Side-chain changes in a minibinder against 6,7-dimethyl-8-ribityllumazine synthase

The target was bacterial 6,7-dimethyl-8-ribityllumazine synthase.

Target sequence: MGQTELHFSDLHARASDLRLAVVAGRYNPRVADSLLEGALGALRELGLSEGQVEIFRVPGAFELPLLAKELAQIGSFDAIVCLGAVIRGDTSHFDYVCEGVTQGLMQAMLQTQVPMAFGVLTTEDEAQALARSGRNEHNKGREAALTAVEMALLQQRIRHGKPA

Starting binder: MNFDFLEKIKNPEELEILYYQVFRMYESMKDDGASEETKEIVLEILERIFKKLKEVKEEAKKKQ

In silico complex, binder last:
């Protein structure tokens, strides 16, 4: 009994040491709040406690890259989940916002080498966005949270598995 | 887009993991109906990561 529990406890304890940031835009709140709910639900299913997850809200998806980069540079987070919704027709700046968020997050991730999971919907209409933000396994926020944890654990393995 | 930081990565496992993450992002964008312009940005990043991965692997072979 105790011998087997110590093995699983060690694995669980390593998973329980992760620290994640979740950065969520407020724009398009019906979709954005559902993405956040999906992400937080996935993190709870993976065993992360509320103390392991810090939530930051920003006005919209365009603000994600700057904050994600700053959070990555602090060095306190093993991965960052970035959530937002950009729907054509809701903004006259659709192409600029999509391009800016995509390039900005990719640049931030390359520069800091902290995993940044892309949970940003860039859709032609609200129906497409709602289809990817429902209470089911296809929620983009859920997918982003799962990716963030997987990438954090993979990086841990590489960095701790090959000591100098 | 600035790829200078990519040139500093010498560990092929790190490049493989980065490629995997960006590839999943690209596939998710296709499922979401993202614009062609957005998908092209990510595809260019994938191509640059793949090119760097090949360079690092070729350099490793020459040292053997």
């Amino acid at each position: 009994m105790g011998q087997t529990e110590l093995h699983f406890s060690d694995l669980h304890a390593r998973a329980s040491d992760l620290r994640l940031a979740v950065v969520a835009g407020r724009y398009n709140p019906r979709v954005a709040d559902s993405l956040l709910e999906g992400a937080l639900g996935a993190l709870r299913e993976l065993g992360l406690s509320e103390g392991q997850v810090e939530i930051f809200r920003v006005p919209g998806a365009f603000e994600l890259p700057l904050l994600a980069k700053e959070l990555a540079q602090i060095g306190s987070f093993d991965a960052i989940v970035c959530l937002g919704a950009v729907i054509r027709g809701d903004t006259s700046h659709f192409d600029y916002v999509c391009e800016g968020v995509t390039q900005g997050l990719m640049q931030a991730m390359l520069q800091t080498q902290v995993p940044m999971a892309f949970g940003v919907l860039t859709t032609e209409d609200e129906a497409q966005a709602l289809a990817r933000s429902g209470r089911n396994e296809h929620n983009k926020g859920r997918e982003a949270a799962l990716t963030a944890v997987e990438m954090a654990l993979l990086q841990q393995r590489i960095r701790h598995g090959k000591p100098a | 887009m600035n790829f200078d930081f990519l040139e500093k990565i010498k560990n092929p496992e790190e490049l493989e993991i980065l490629y995997y993450q960006v590839f999943r992002m690209y596939e998710s964008m296709k499922d979401d109906g993202a614009s062609e312009e957005t998908k092209e940005i990510v595809l260019e990043i994938l191509e640059r990561i793949f090119k760097k991965l090949k360079e690092v692997k070729e350099e490793a072979k020459k040292k053997q």

All structures and binding outcomes here are predictions, with no experimental measurements behind them.

Candidate 1. The binder changes were N to W at position 11, Q to V at 21, M to T at 29 and E to N at 37. Q21 had touched target M109 and M151 and hydrogen-bonded to the M116 backbone. M29 had met target F118, E37 lay near the like-charged D95 and E99, and N11 had no steady contact. With these changes present, the predicted hold loosened sharply, and the starting design remained the parent. No reliable pose emerged to show why.

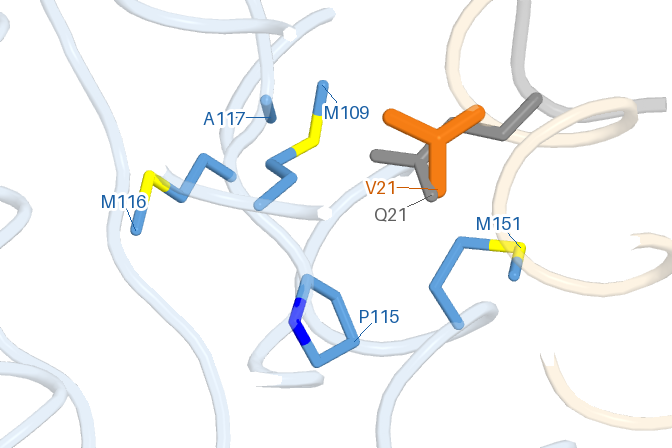
Q to V at binder position 21 near target M109, M116 and M151, with the old side chain gray, the new one orange and target residues blue. In every panel, a dashed line is a polar contact in that particular model; the text goes by what most predictions agree on, which may be fewer bonds.

Candidate 2. M became I at position 1, and F became A at 5. M1 had rested against target Q103, M106 and Q107, and F5 against Q111. The modelled complex was likely about as tight as the parent's, so the parent stayed. I1 lost target M106, while A5 still reached Q111, suggesting that the ring was dispensable.

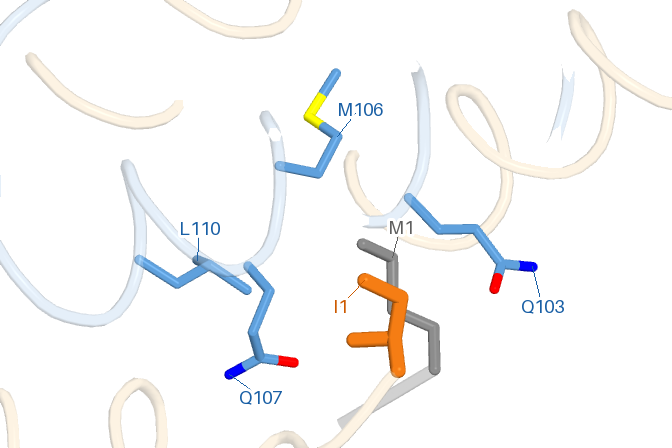
M to I at position 1, beside target Q103, M106 and Q107.

Candidate 3. F became N at position 5, and T became I at 38. The old residues had touched target Q111 and T102, respectively. This variant was a keeper, predicted to bind better, and became the parent. N5 retained Q111, while I38 covered both T102 and C98, and binder E37 no longer crowded the target's acids. Added nonpolar surface at 38 may have helped, though neither change was tested alone.

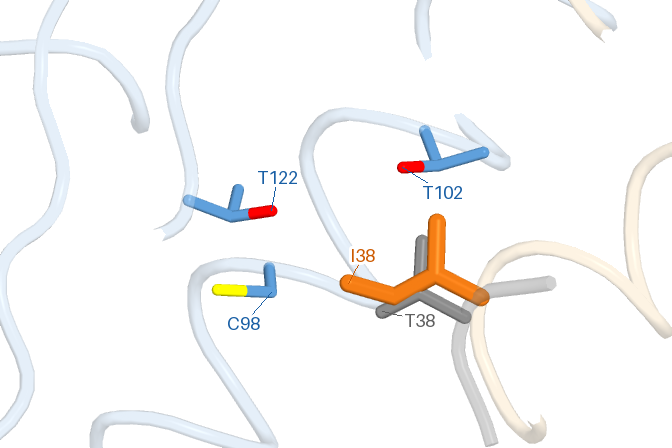
T to I at position 38, beside target C98 and T102.

Candidate 4. D became E at position 32, where the aspartate had touched target L121 and formed salt bridges with R132 and K140. With E32 in place, the binder underperformed the parent in predicted binding and was dropped. Only the contact and bridge with K140 survived at this position. The charge was unchanged, so the extra methylene probably misplaced the carboxylate.

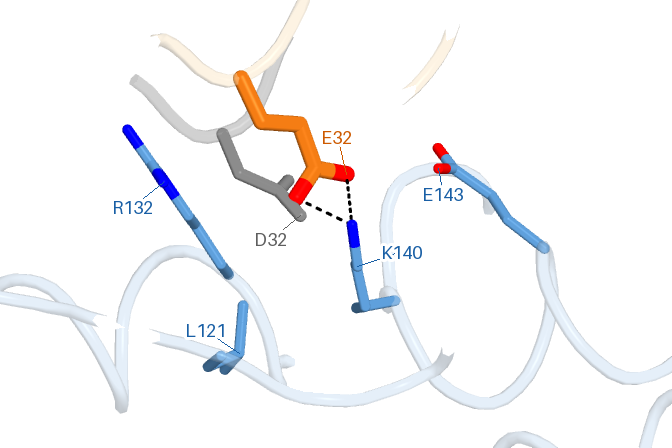
D to E at position 32, near target L121, R132 and K140.

Candidate 5. I became V at position 45, in the binder's third helix, where it had leaned on target M106. The variant was predicted to engage the target more strongly and became the parent. V45 still met M106, and binder L18 regained target L110. The smaller side chain may have let the helices settle better, although the contacts gave no clear explanation.

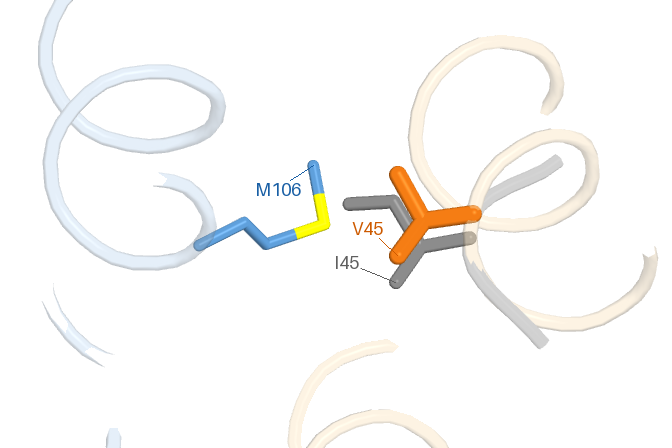
I to V at position 45, beside target M106.

Candidate 6. The changes were M to Q at position 1, F to L at 3 and V back to I at 45. M1 had touched target Q103, M106 and Q107, F3 had met L110, and V45 had met M106. The result was a far looser predicted binder and was discarded. Its placement was uncertain. Undoing the previous gain may have contributed, as may weakening the nonpolar N-terminus.

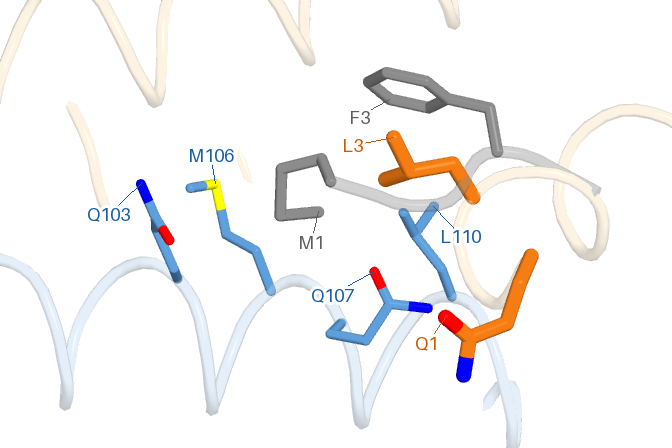
M to Q at position 1 and F to L at 3, laid onto the parent's pose near target M106 and L110.

Candidate 7. I became F at position 17, Q became A at 21, R became K at 24 and D became A at 31. I17 had touched target M151, L154 and I158, and Q21 had touched M109, P115 and M151. R24 had hydrogen-bonded to target T147 and paired with E150, while D31 made a backbone hydrogen bond to R132. Together the changes tightened the predicted hold, giving a new parent. F17 added target P115 and Q155, K24 kept only packing against T147, and both alanines made little contact. Binder S28 gained hydrogen bonds involving target F118 and K140. The ring's broader coverage plausibly helped offset the lost polar contacts.

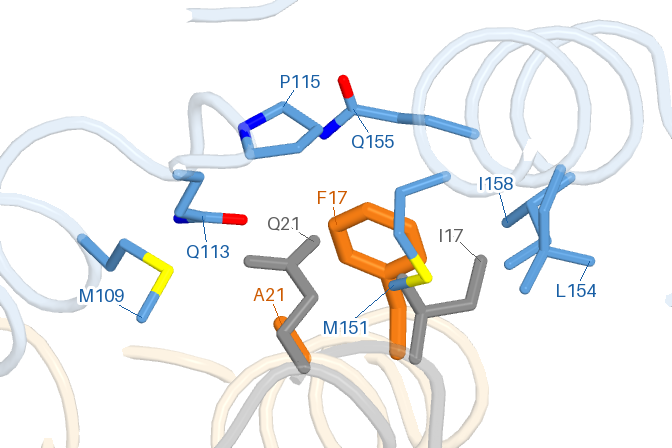
I to F at position 17 and Q to A at 21, near target M109, P115, M151, L154 and I158.

Candidate 8. E became F at position 13, K became D at 24 and V became Y at 45. E13 had grazed target I158, K24 had touched T147, and V45 had touched M106. The modelled complex was likely far looser than the parent's and was set aside. F13 and D24 made little contact. Y45 hydrogen-bonded to target Q103 and Q107, but binder M1 lost M106 and Q107. The tyrosine may have crowded M1, and D24 brought negative charge toward target E150.

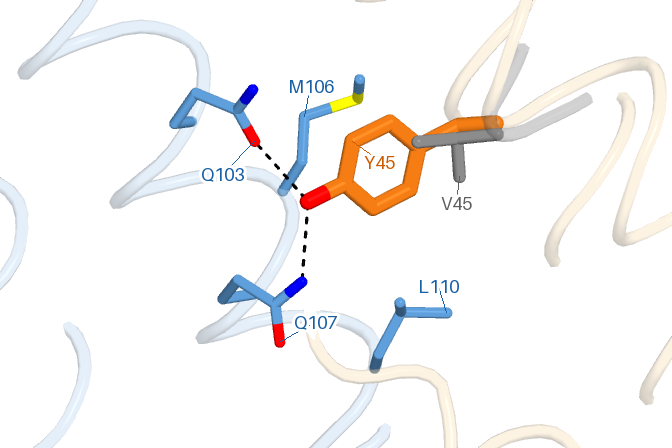
V to Y at position 45, among target Q103, M106, Q107 and L110.

Candidate 9. The changes were I to Y at position 9, E to N at 13, D to E at 32 and I to A at 41. I9 and E13 had only brushed target Q113 and I158. D32 had bridged R132 and K140, and I41 had lain against E99 and Q103. This variant was a drop, predicted to bind far worse. No dependable complex was obtained, but E32 had already been unfavorable alone.

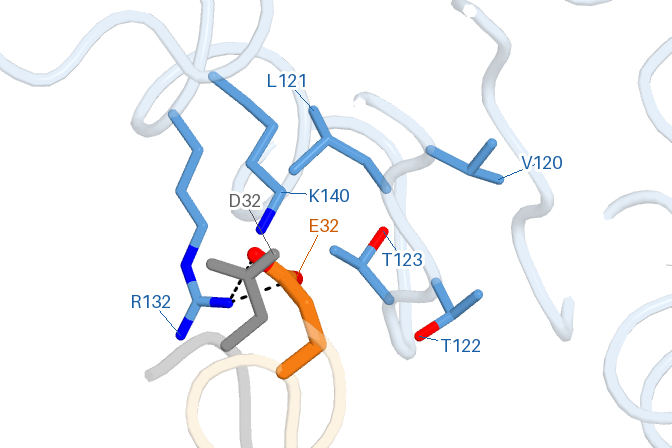
D to E at position 32, near target R132 and K140.

Candidate 10. N became D at position 2, E became K at 37 and I became M at 41. N2 had made a backbone hydrogen bond to target Q107, E37 had no steady partner, and I41 had touched E99 and Q103. With these in place, the binder outperformed the parent in predicted binding and replaced it. D2 and M41 kept the earlier contacts, while K37 formed a salt bridge with target E99. Matching that acid with a base was the likeliest benefit, though it was not isolated.

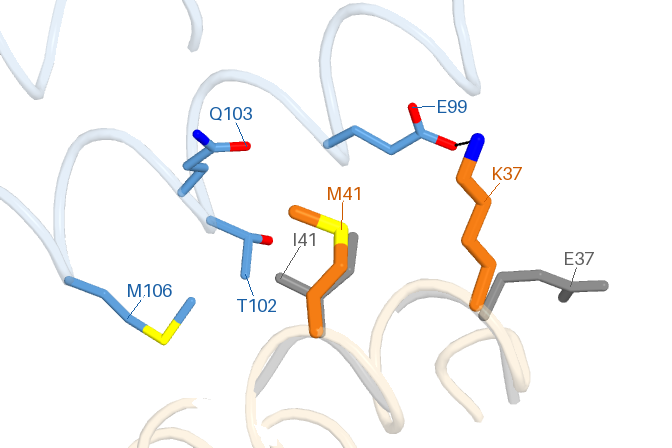
I to M at position 41 and E to K at 37, near target E99 and Q103.

Candidate 11. M became F at position 25, and D became A at 32. M25 had sat against target T102, M106 and F118, and D32 had paired with R132 and K140. The variant engaged the target far less strongly in the model and was not kept. F25 traded T102 for L105 and M109. A32 touched L121 and bonded to T122 backbone to backbone, but the salt bridges vanished, as did binder S28's hydrogen bonds. Those polar losses probably outweighed the new packing.

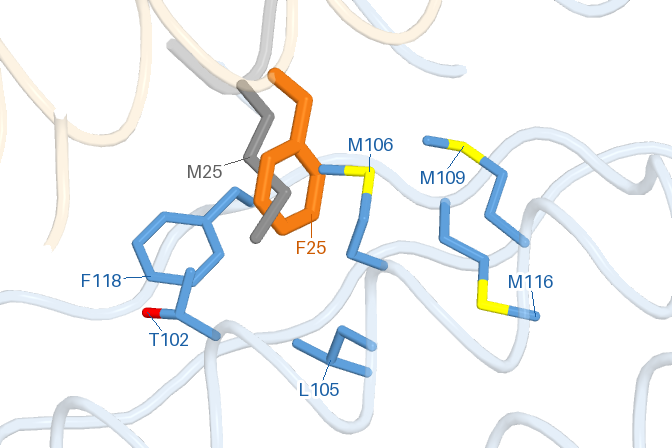
M to F at position 25, among target T102, L105, M106, M109 and F118.

Candidate 12. M became F at position 25, and M became Q at 29. Both methionines had touched target T102 and F118, with M25 also reaching M106. The result was a much looser predicted binder, leaving the parent unchanged. F25 kept those partners, but Q29 found no steady contact, and binder S28 lost its backbone-mediated bonds to F118 and K140. A polar amide probably suited this greasy surface poorly.

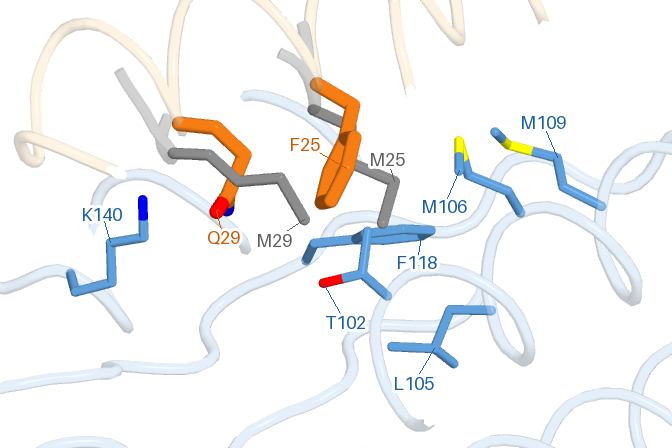
M to F at position 25 and M to Q at 29, near target T102, M106 and F118.

Candidate 13. M became Y at position 1, and M became F at 25. M1 had covered target Q103, M106 and Q107, and M25 had covered T102, M106 and F118. With both rings present, the predicted hold slackened greatly, and the parent stood. Y1 exchanged Q107 for L110, and F25 added L105 and M109. Binder N5 lost target Q111, and binder I49 lost L110. Every F25 variant had fared badly, suggesting that a rigid ring fitted less well than flexible methionine, although it never appeared alone.

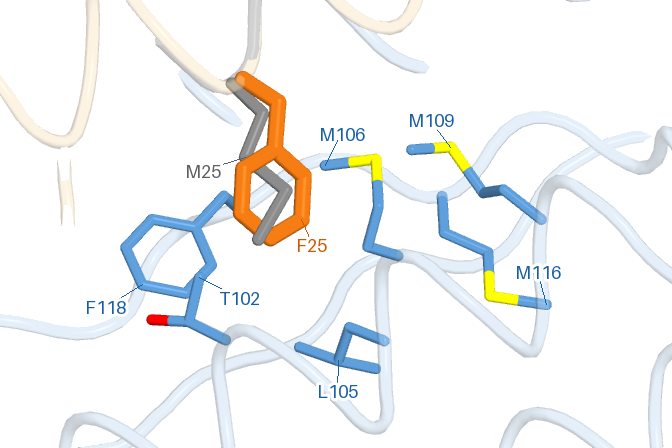
M to F at position 25, beside target L105, M106, M109 and F118.

Candidate 14. The changes were D to N at position 2, F to M at 23, D to W at 32 and M to N at 41. D2 had bonded through the backbone to target Q107, and F23 had no steady contact. D32 had bridged R132 and K140, and M41 had touched E99 and Q103. The computed complex was likely far looser than the parent's and was rejected. N2 and M23 behaved as their predecessors had, and N41 hydrogen-bonded to E99. W32 lay against R132 and K140, but an uncharged ring presumably could not replace the salt bridges.

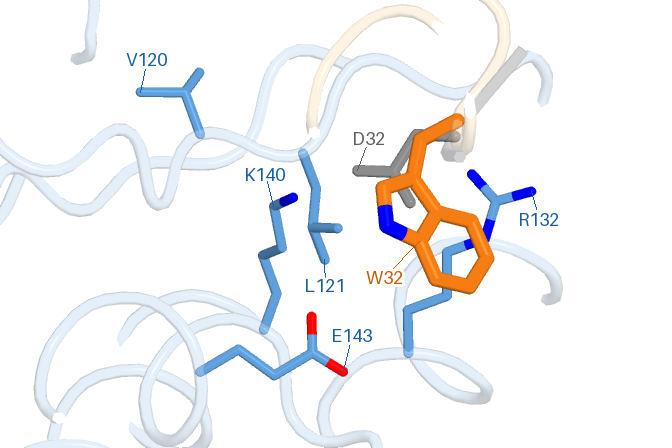
D to W at position 32, near target R132 and K140.

Candidate 15. E became F at position 14, L became M at 18 and A became V at 21. L18 had touched target Q113, E14 had skimmed it, and A21 had skimmed M109 and M151. This variant was a drop, with far weaker predicted binding. F14 reached target I158 and R159, M18 moved to L110, and V21 pressed on M109 and M151. Binder S28 lost its backbone-mediated bonds, so the added bulk may have shifted the second helix.

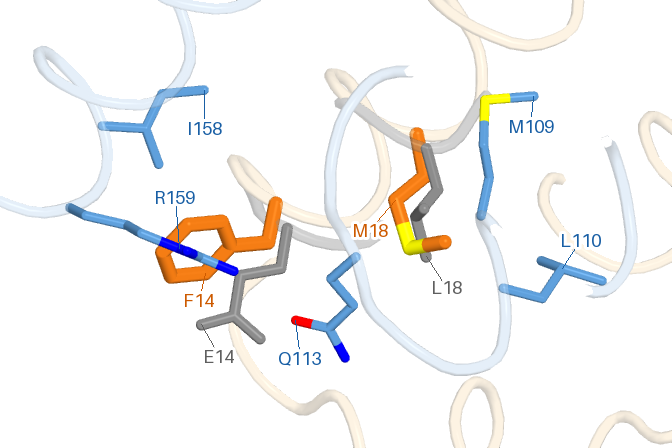
L to M at position 18 and E to F at 14, near target L110, Q113, I158 and R159.

Candidate 16. E became I at position 13, D became H at 32 and M became F at 41. E13 had scarcely reached target I158, D32 had paired with R132 and K140, and M41 had touched E99 and Q103. With these in place, the binder fell far short of the parent in predicted binding and was discarded. No trustworthy pose was found, though removing the charge at 32 was a plausible cause.

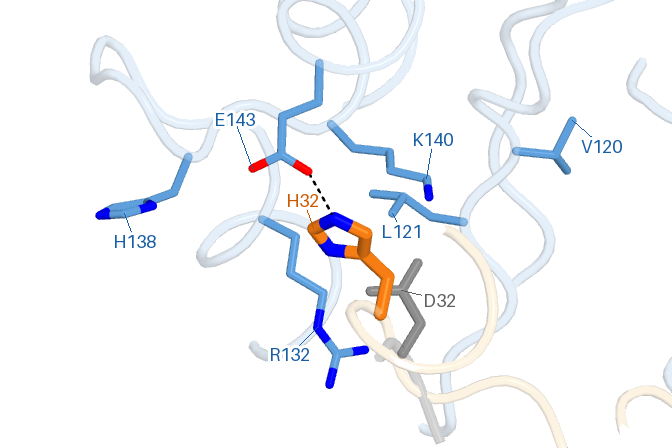
D to H at position 32, near target R132 and K140.

Candidate 10 was the best design, carrying forward the changes from candidates 3, 5 and 7. It was predicted to bind far better than the start, with a confidently modelled interface.

Final binder: MDFDNLEKIKNPEELEFLYYAVFKMYESMKADGASEKIKEMVLEVLERIFKKLKEVKEEAKKKQ

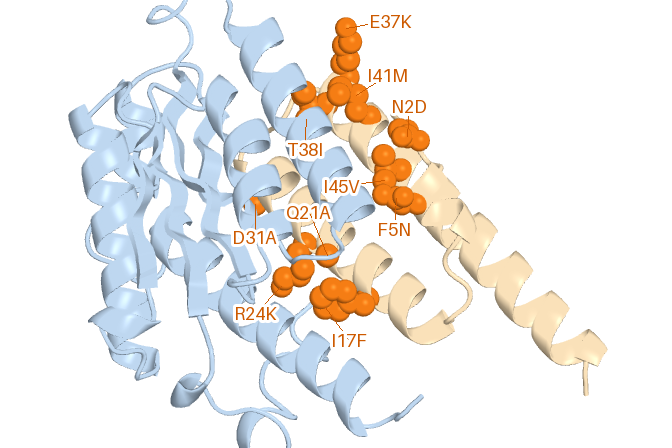
The final complex, with the target pale blue, the binder pale orange and side chains that differ from the start as orange spheres.

The predictions favored nonpolar packing flanked by well-placed charges. Binder M25 and M29 covered target T102 and F118, I38 reached C98, and a small valine at 45 suited M106. M1 and F3 covered target M106 and L110 from the N-terminus. An aromatic ring at 17, introduced together with alanine at 21, spread across target P115, M151, L154 and I158. Among polar positions, the predictions favored aspartate at 32 for target R132 and K140, lysine at 37 for E99, and retention of S28's hydrogen bonds to the F118 backbone and K140.

They disfavored lengthening the acid at 32. On the less certain evidence of combined changes, they also disfavored removing that charge, placing rings at 25 or 45, valine at 21, polar residues at 29, or an acid at 24. Extra contacts from a bulkier side chain often came with losses elsewhere and weaker predicted binding.